Shaping a helical minibinder against a DUF427 domain

This site on a DUF427 domain-containing protein from leotiomyceta poses a problem of mixed chemistry. Its strands, loops and short helices set aromatic rings, leucines and prolines beside charged side chains and exposed backbone, so a binder must cover nonpolar surface while accommodating polar groups. The binder is an 87-residue design with two helices. All structures are computed, and every effect on binding is a prediction drawn from the modelled interface, with nothing measured.

Target sequence: MDQWFEEDVPVYGHPKDPYKRIDILHSTRNVKIGIDGVTLADSSAPLFLLETTLRTRYYVPPTSIRWEYLRRSDTRSLCPYKGMANYYHVEVNGKEYRDLVWYYTYPTSESAPIAGYMCFYNEKVDVWVDGEKEKR

Starting binder: GEEMEELVEKIMEEFEEFYERMIEETREALEEAREEGADEDLIEFYAEMLRIFRRALRVYRRNRPRYRRHYRRNYRLFRRLYRRFHR

In silico complex, binder last:
């Protein structure tokens, strides 16, 4: 995997797949994330990420997170198209949901807008967009 | 068209404003966390995120020509998404 730098930090490059697309757009819609009746995040400043063949992902500011439910994780994973992901576990009412939340500190240049934003697995949580609950 | 160029520039300007707001909100959250004696791990996380957001804005500005080309190439898609995500 090729690596290149911007401003003294690594920026990861990857082999190009001409049919893979990542589209990111900011939004003024509200996104609320919850699990087991507990709110984990509530933001009116999300980023929507669309990736070829994948479900829409909602990236929210870290300032919108209920940090009392998050626990540090040592998990890291490499996405060739977005970079190195860091994770947090979620613990609610004594139940642990491992690696439920991820974020990129140094995403690839194509995904740069998501730097520092946090994302939950939509399929494992409850998501409301402008108060309308999404189907898992 | 002129409508395309207007939307493309608007999206890029709003992304920068979005990042500027995020920097300010994170700075305020960091200051508040320090004043209230919040968990040191959270304080450290906010401090790191502030640095990362400032870098992200600089990287975004440096890459504006690439984003402009991307939005132009995909204008119809972004026009639809913009209408859906901005109410």
């Amino acid at each position: 995997m090729d690596q290149w730098f911007e401003e003294d930090v690594p920026v990861y490059g990857h082999p190009k797949d001409p049919y893979k697309r990542i589209d990111i757009l900011h939004s003024t819609r509200n996104v609320k994330i919850g699990i087991d009746g507990v709110t984990l995040a509530d933001s009116s400043a999300p980023l929507f990420l669309l990736e070829t063949t994948l479900r829409t992902r909602y990236y929210v500011p870290p300032t919108s997170i209920r940090w009392e439910y998050l626990r540090r994780s040592d998990t890291r994973s490499l996405c060739p198209y977005k970079g190195m992901a860091n994770y947090y576990h979620v613990e609610v009412n004594g139940k642990e949901y491992r690696d439920l939340v991820w974020y990129y500190t140094y995403p690839t240049s194509e995904s740069a807008p998501i730097a520092g934003y946090m994302c939950f697995y939509n399929e494992k949580v409850d998501v409301w967009v402008d108060g309308e609950k999404e189907k898992r | 068209g002129e409508e395309m160029e207007e939307l493309v520039e608007k999206i890029m300007e709003e992304f920068e404003e979005f990042y500027e707001r995020m920097i300010e909100e994170t700075r305020e959250a960091l200051e508040e966390a320090r004043e209230e004696g919040a968990d040191e791990d959270l304080i450290e996380f906010y401090a790191e995120m502030l640095r990362i957001f400032r870098r992200a804005l600089r990287v975004y500005r440096r890459n504006r020509p690439r984003y402009r080309r991307h939005y132009r190439r995909n204008y119809r898609l972004f026009r639809r998404l913009y209408r859906r995500f901005h109410r």

Each mutant is made from and compared with the current lead, initially the starting binder. Edited positions always belong to the binder, and target residues are marked as such.

The first edit is R to Q at position 66, where the arginine on helix 2 hydrogen bonds to target S109. It is predicted to be deleterious. Q66 turns to target Q3 and W4, while binder E14 loses target H26. The new contacts apparently do not repay the lost bonds or charge.

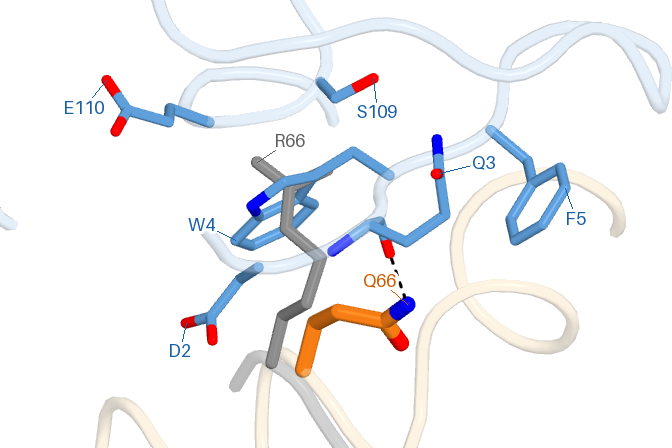
R to Q at position 66, with the old side chain gray, the new one orange, and target residues including Q3, W4 and S109 blue. Only one of the repeated predictions is pictured each time, with dashes for its possible hydrogen bonds; the text follows the consensus of the predictions, so the two can differ.

One mutant combines F to D at position 78, F to Q at position 85 and H to N at position 86. F78 rests on target D23, while F85 and H86, near the C terminus, together cover target L25 through T28, F48 and L50. A large loss is predicted. The pose shifts, Q85 keeps only target L25, and N86 has no stable partner. D78 pairs with target R21 but approaches the negative target D23. Lost packing and repulsion may both contribute.

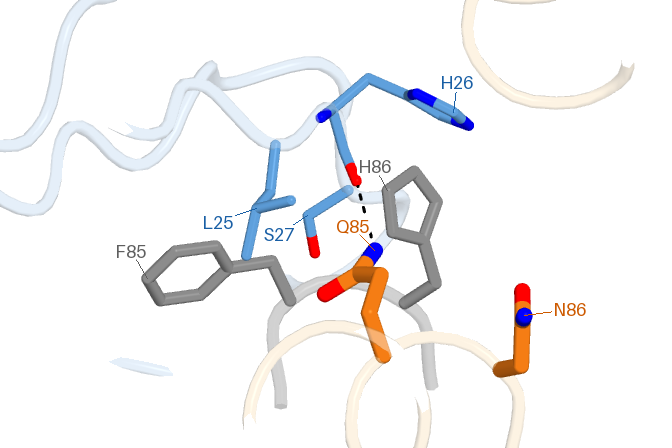
F to Q at position 85 and H to N at position 86 near target L25, H26 and S27, with the old binder overlaid on the new pose.

Y to K at position 67 replaces a ring lying against target P113. The result is a predicted loss. K67 only grazes target S109, and binder Y19 loses its bond to the target P113 backbone. A charged chain probably covers proline poorly.

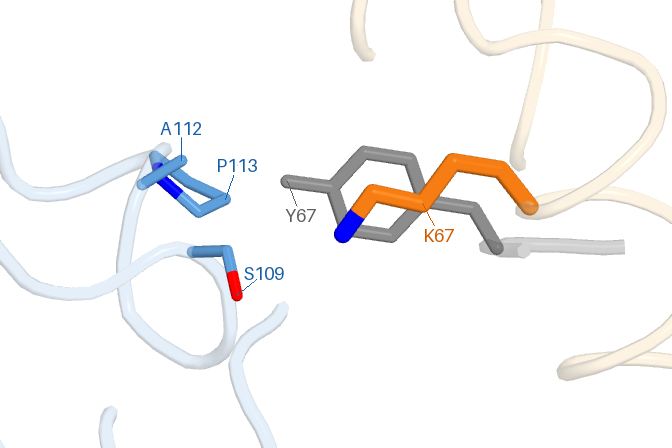
Y to K at position 67, with target S109, A112 and P113.

R58 forms a salt bridge with target E7. The edit R to Y at position 58 is predicted to be deleterious. Tyrosine finds no lasting contact, suggesting that the charge pair is what makes this position useful.

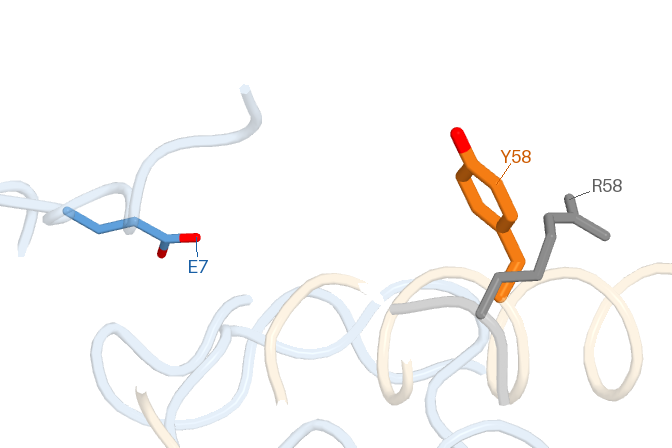
R to Y at position 58, beside target E7.

Next come I to M at position 11, F to V at position 15 and H to S at position 86. All the old residues touch target L25, and F15 also reaches target I24, H26 and P113. The mutant is predicted to be strongly deleterious. M11 merely brushes target L25, V15 contacts only target H26, and S86 retains a bond to that histidine's backbone. Thinner coverage of this strand is the likely shared cost.

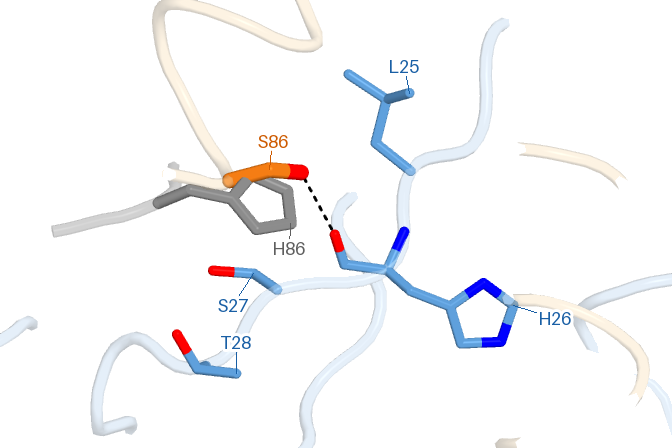
H to S at position 86, with target L25 through T28.

Y to F at position 19 is joined by E to A at position 25 and L to M at position 81. Y19 bonds to the backbone of target P113 and A115, E25 skims target T63, and L81 contacts target L50. The predicted loss is large. F19 still meets target P113 but lacks the bonding hydroxyl, and A25 changes little. M81 spreads onto target D23 and L25 as binder F85 loses contacts there and nearby. Either disturbance could be responsible.

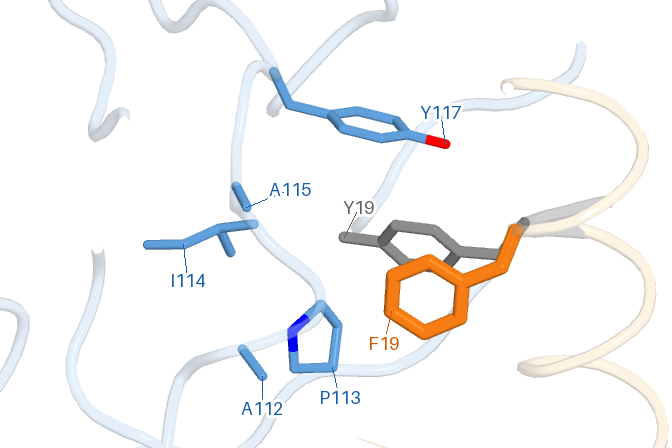
Y to F at position 19, with target P113, A115 and Y117.

F to T at position 45 removes a ring nestled among target P62, W67, Y88 and Y103. This is predicted to be deleterious. T45 keeps target W67 and hydrogen bonds to target R72, but probably leaves too much of the aromatic patch uncovered.

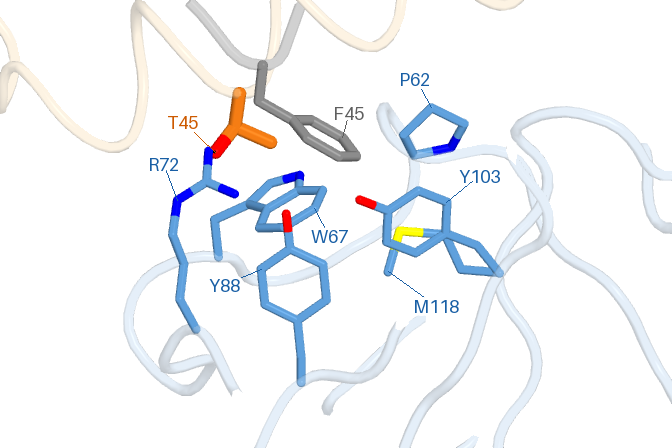
F to T at position 45, with target P62, W67, R72, Y88 and Y103.

On helix 1, M to Q at position 22 alters a residue lying on target P61 and Y117. A gain is predicted, and this mutant becomes the current lead. Q22 keeps the same partners, while binder D41 adds packing with target R72 and binder F45 with target M118. The glutamine's own contacts do not explain the gain.

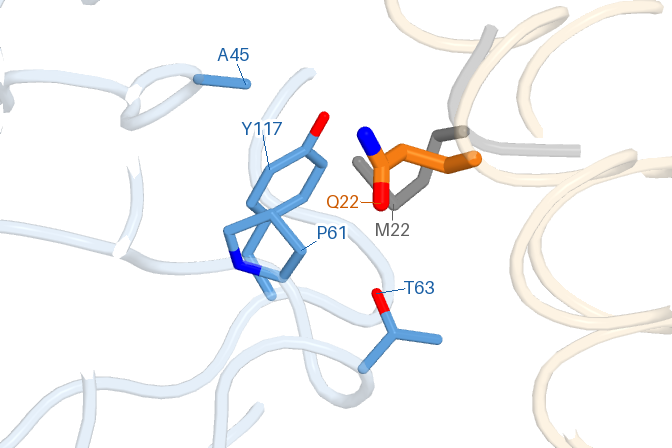
M to Q at position 22, with target P61 and Y117.

L to I at position 81 reshapes the side chain touching target L50. It is predicted to be strongly deleterious. I81 meets target L25 instead, and binder H86 loses its packing against target L25 and T28. Branching nearer the backbone may unsettle the whole C-terminal fit.

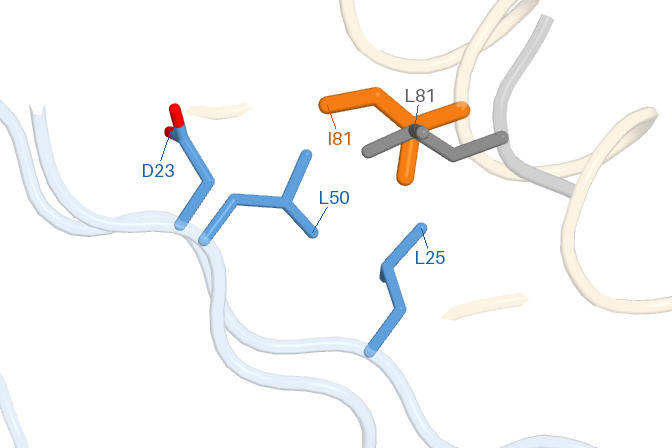
L to I at position 81, with target D23, L25 and L50.

The reverse exchange, I to L at position 11, involves a residue resting on target L25 and H26. It brings a predicted loss. L11 hardly reaches either, and binder F85 loses its backbone bond with target T28. Shape seems to matter here beyond hydrophobicity.

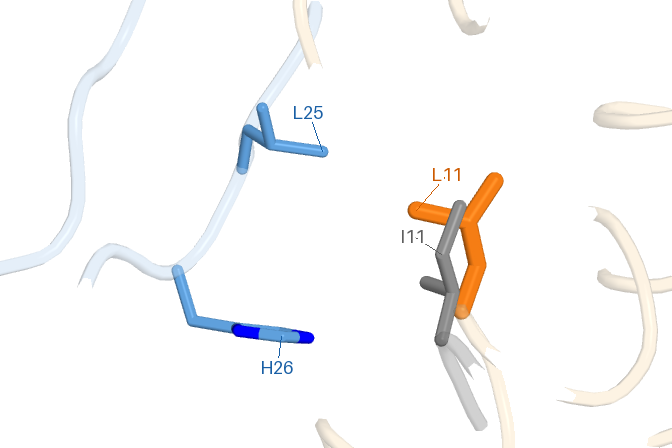
I to L at position 11, with target L25 and H26.

F to A at position 45 trims the ring now touching target P62, W67, Y88, Y103 and M118. The edit is predicted to be deleterious. A45 retains only target W67, and binder D41 loses its salt bridge with target R72. Binder Y46 and E48 pick up target W67 and Y103, respectively, apparently without making up for the ring.

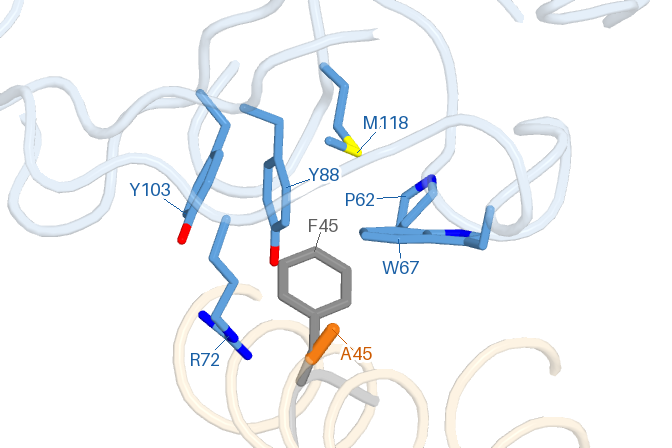
F to A at position 45, with target P62, W67, Y88, Y103 and M118.

Another mutant carries F to Q at position 18, M to F at position 49 and F to L at position 85. F18 touches target H26, S27 and A45, M49 touches target Y103 and G116, and F85 touches target L25, S27, F48 and L50. The set is predicted to be beneficial and becomes the current lead. Q18 hydrogen bonds to target H26, F49 extends to target P62 and M118, and L85 gives up target L50 but keeps its backbone bonds. The new bond and broader packing are plausible causes, though no edit is isolated.

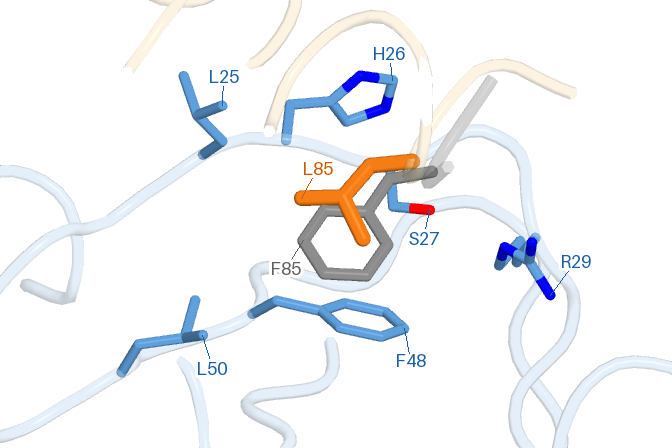
F to L at position 85, with target L25, S27, F48 and L50.

R to K at position 66 swaps an arginine that now just grazes target E6. The predicted effect is neutral. K66 hydrogen bonds to target S109. Given the earlier glutamine result, positive charge may be what counts near these acidic residues.

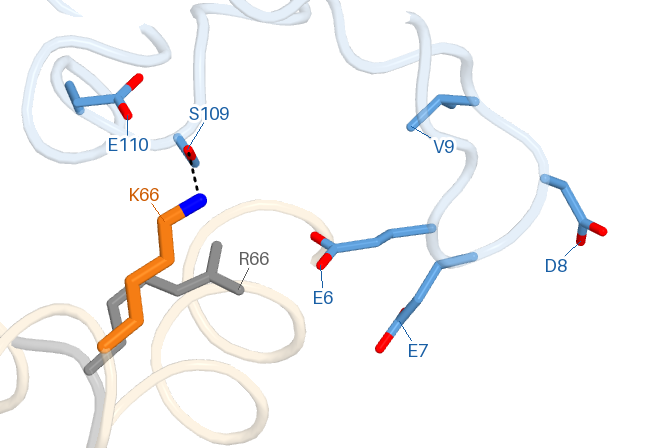
R to K at position 66, with target E6, E7, S109 and E110.

F15 lies against target I24, L25, L47 and P113. F to L at position 15 gives a predicted loss. Leucine holds only target P113, so the ring's reach is probably needed to span both strand and proline.

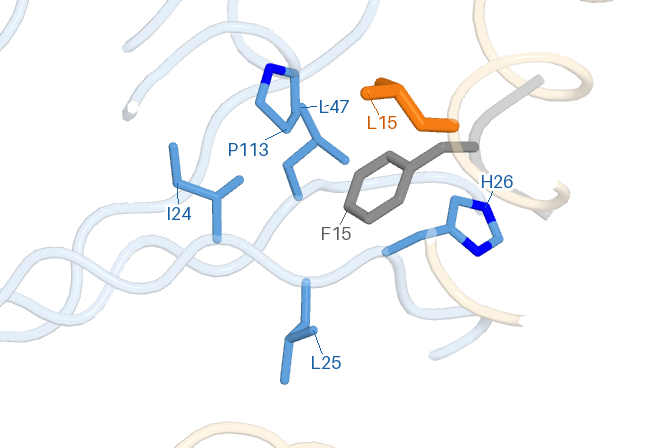
F to L at position 15, with target I24, L25, L47 and P113.

E to D at position 44 shortens a side chain in marginal contact with target R72. It is predicted to be neutral. D44 has no persistent partner, and there was probably little to lose.

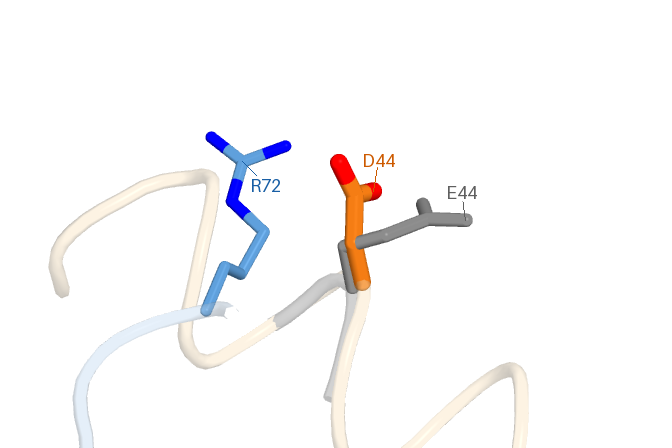
E to D at position 44, near target R72.

I to Q at position 11, F to M at position 49 and N to W at position 74 are made together. I11 contacts target L25, F49 covers target P62, Y103, G116 and M118, and N74 hydrogen bonds to target R21. A large predicted loss follows. Q11 still meets target L25, M49 drops target P62 and M118, and W74 leans on target R21 without the bond. Each edit could contribute, through polarity, reduced packing or the missing bond.

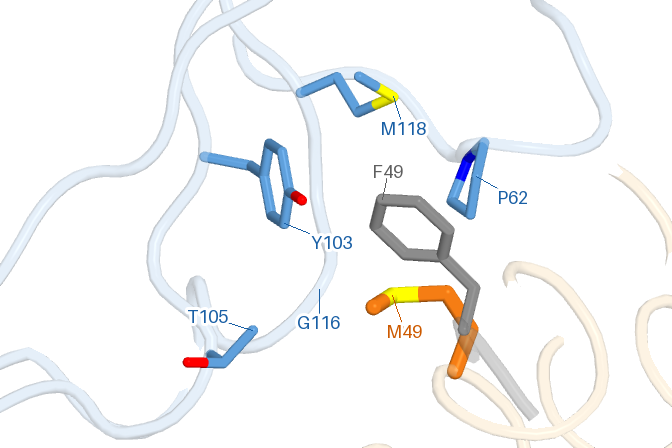
F to M at position 49, with target P62, Y103, G116 and M118.

F to A at position 45 is combined with Y to F at position 71 and L to R at position 77. F45 contacts target P62, W67, L70, Y88 and M118, whereas Y71 only brushes target I24, and L77 target R21 and D23. This mutant is predicted to be beneficial and becomes the current lead. A45 keeps target W67, which binder Y46 and F49 now also reach, and F71 remains peripheral. R77 forms a salt bridge with target D23, despite lying against the positive target R21. That bridge may drive the gain while F49 makes alanine tolerable, but the edits are not separated.

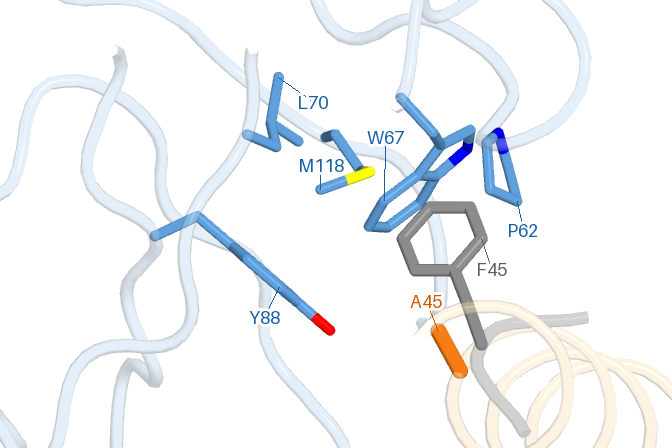
F to A at position 45, with target P62, W67, L70, Y88 and M118.

I to Q at position 11 now accompanies E to A at position 25 and L to V at position 85. I11 touches target L25, E25 skims target T63, and L85 sits on target L25, S27 and F48 while bonding through its backbone to target S27 and T28. The combination is predicted to be deleterious. Q11 makes only glancing contacts, A25 changes little, and V85 keeps its packing but loses the bonds to target T28. A looser hold along this stretch is the likely cause.

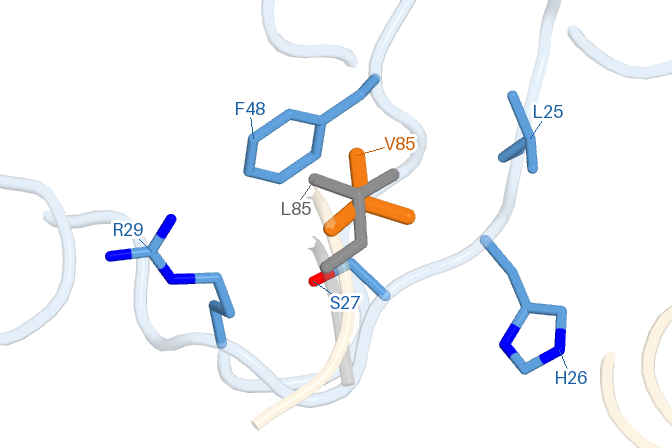
L to V at position 85, with target L25, S27 and F48.

Y to L at position 67 replaces a tyrosine that by now only grazes target W4, A112 and P113. Essentially no change is predicted. L67 makes no stable contact. Unlike the earlier lysine edit, this one adds no charge and removes little packing, which may explain the tolerance.

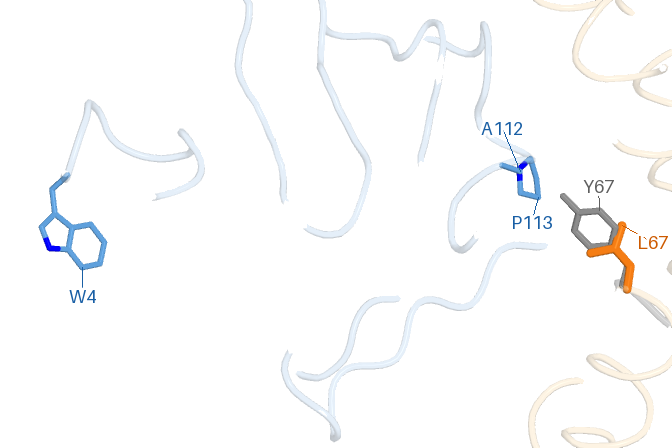
Y to L at position 67, with target W4, A112 and P113.

The best design overall is the current lead, which differs from the start by Q18, Q22, A45, F49, F71, R77 and L85. Its predicted gain over the starting binder is large, and its interface is modelled with confidence.

Final binder: GEEMEELVEKIMEEFEEQYERQIEETREALEEAREEGADEDLIEAYAEFLRIFRRALRVYRRNRPRYRRHFRRNYRRFRRLYRRLHR

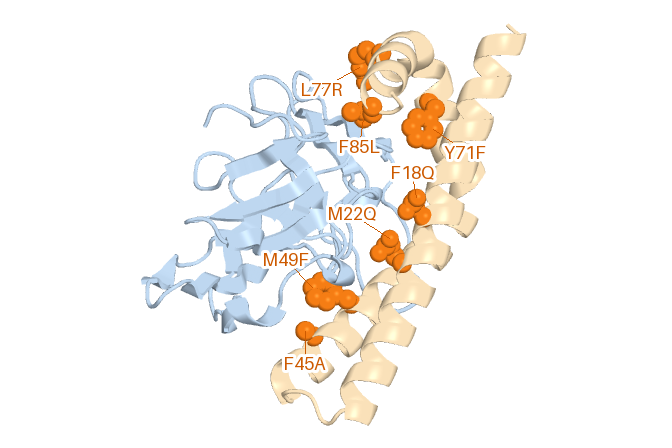
The final complex, with the target pale blue, the binder pale orange, and side chains that differ from the start as orange spheres.

The predictions favor closely fitted nonpolar side chains around target L25, supplied by binder I11, F15, F78, L81 and L85, with backbone bonds from position 85 to target S27 and T28. Even conservative edits at positions 11, 15 and 81 are disfavored. The patch around target P62, W67, Y103 and G116 appears to want aromatic cover, here from binder Y46, F49 and F53, flanked by L42 and I52. A small residue at position 45 features in a predicted gain only alongside F49 and other edits.

Around these patches, the predictions favor glutamine at position 22 and, with less certainty, at position 18. They also favor positive side chains facing the target's acids: binder R55, R58 and R77 pair with target E6, E7 and D23, though only R58 is tested alone. Position 66 accepts arginine or lysine, position 44 either acid, and position 67 leucine once its contacts are marginal. Best avoided are lysine at position 67, loss of charge at position 58 or 66, and, on the evidence of combined edits only, removal of the Y19 hydroxyl or polar replacements for the residues covering target L25.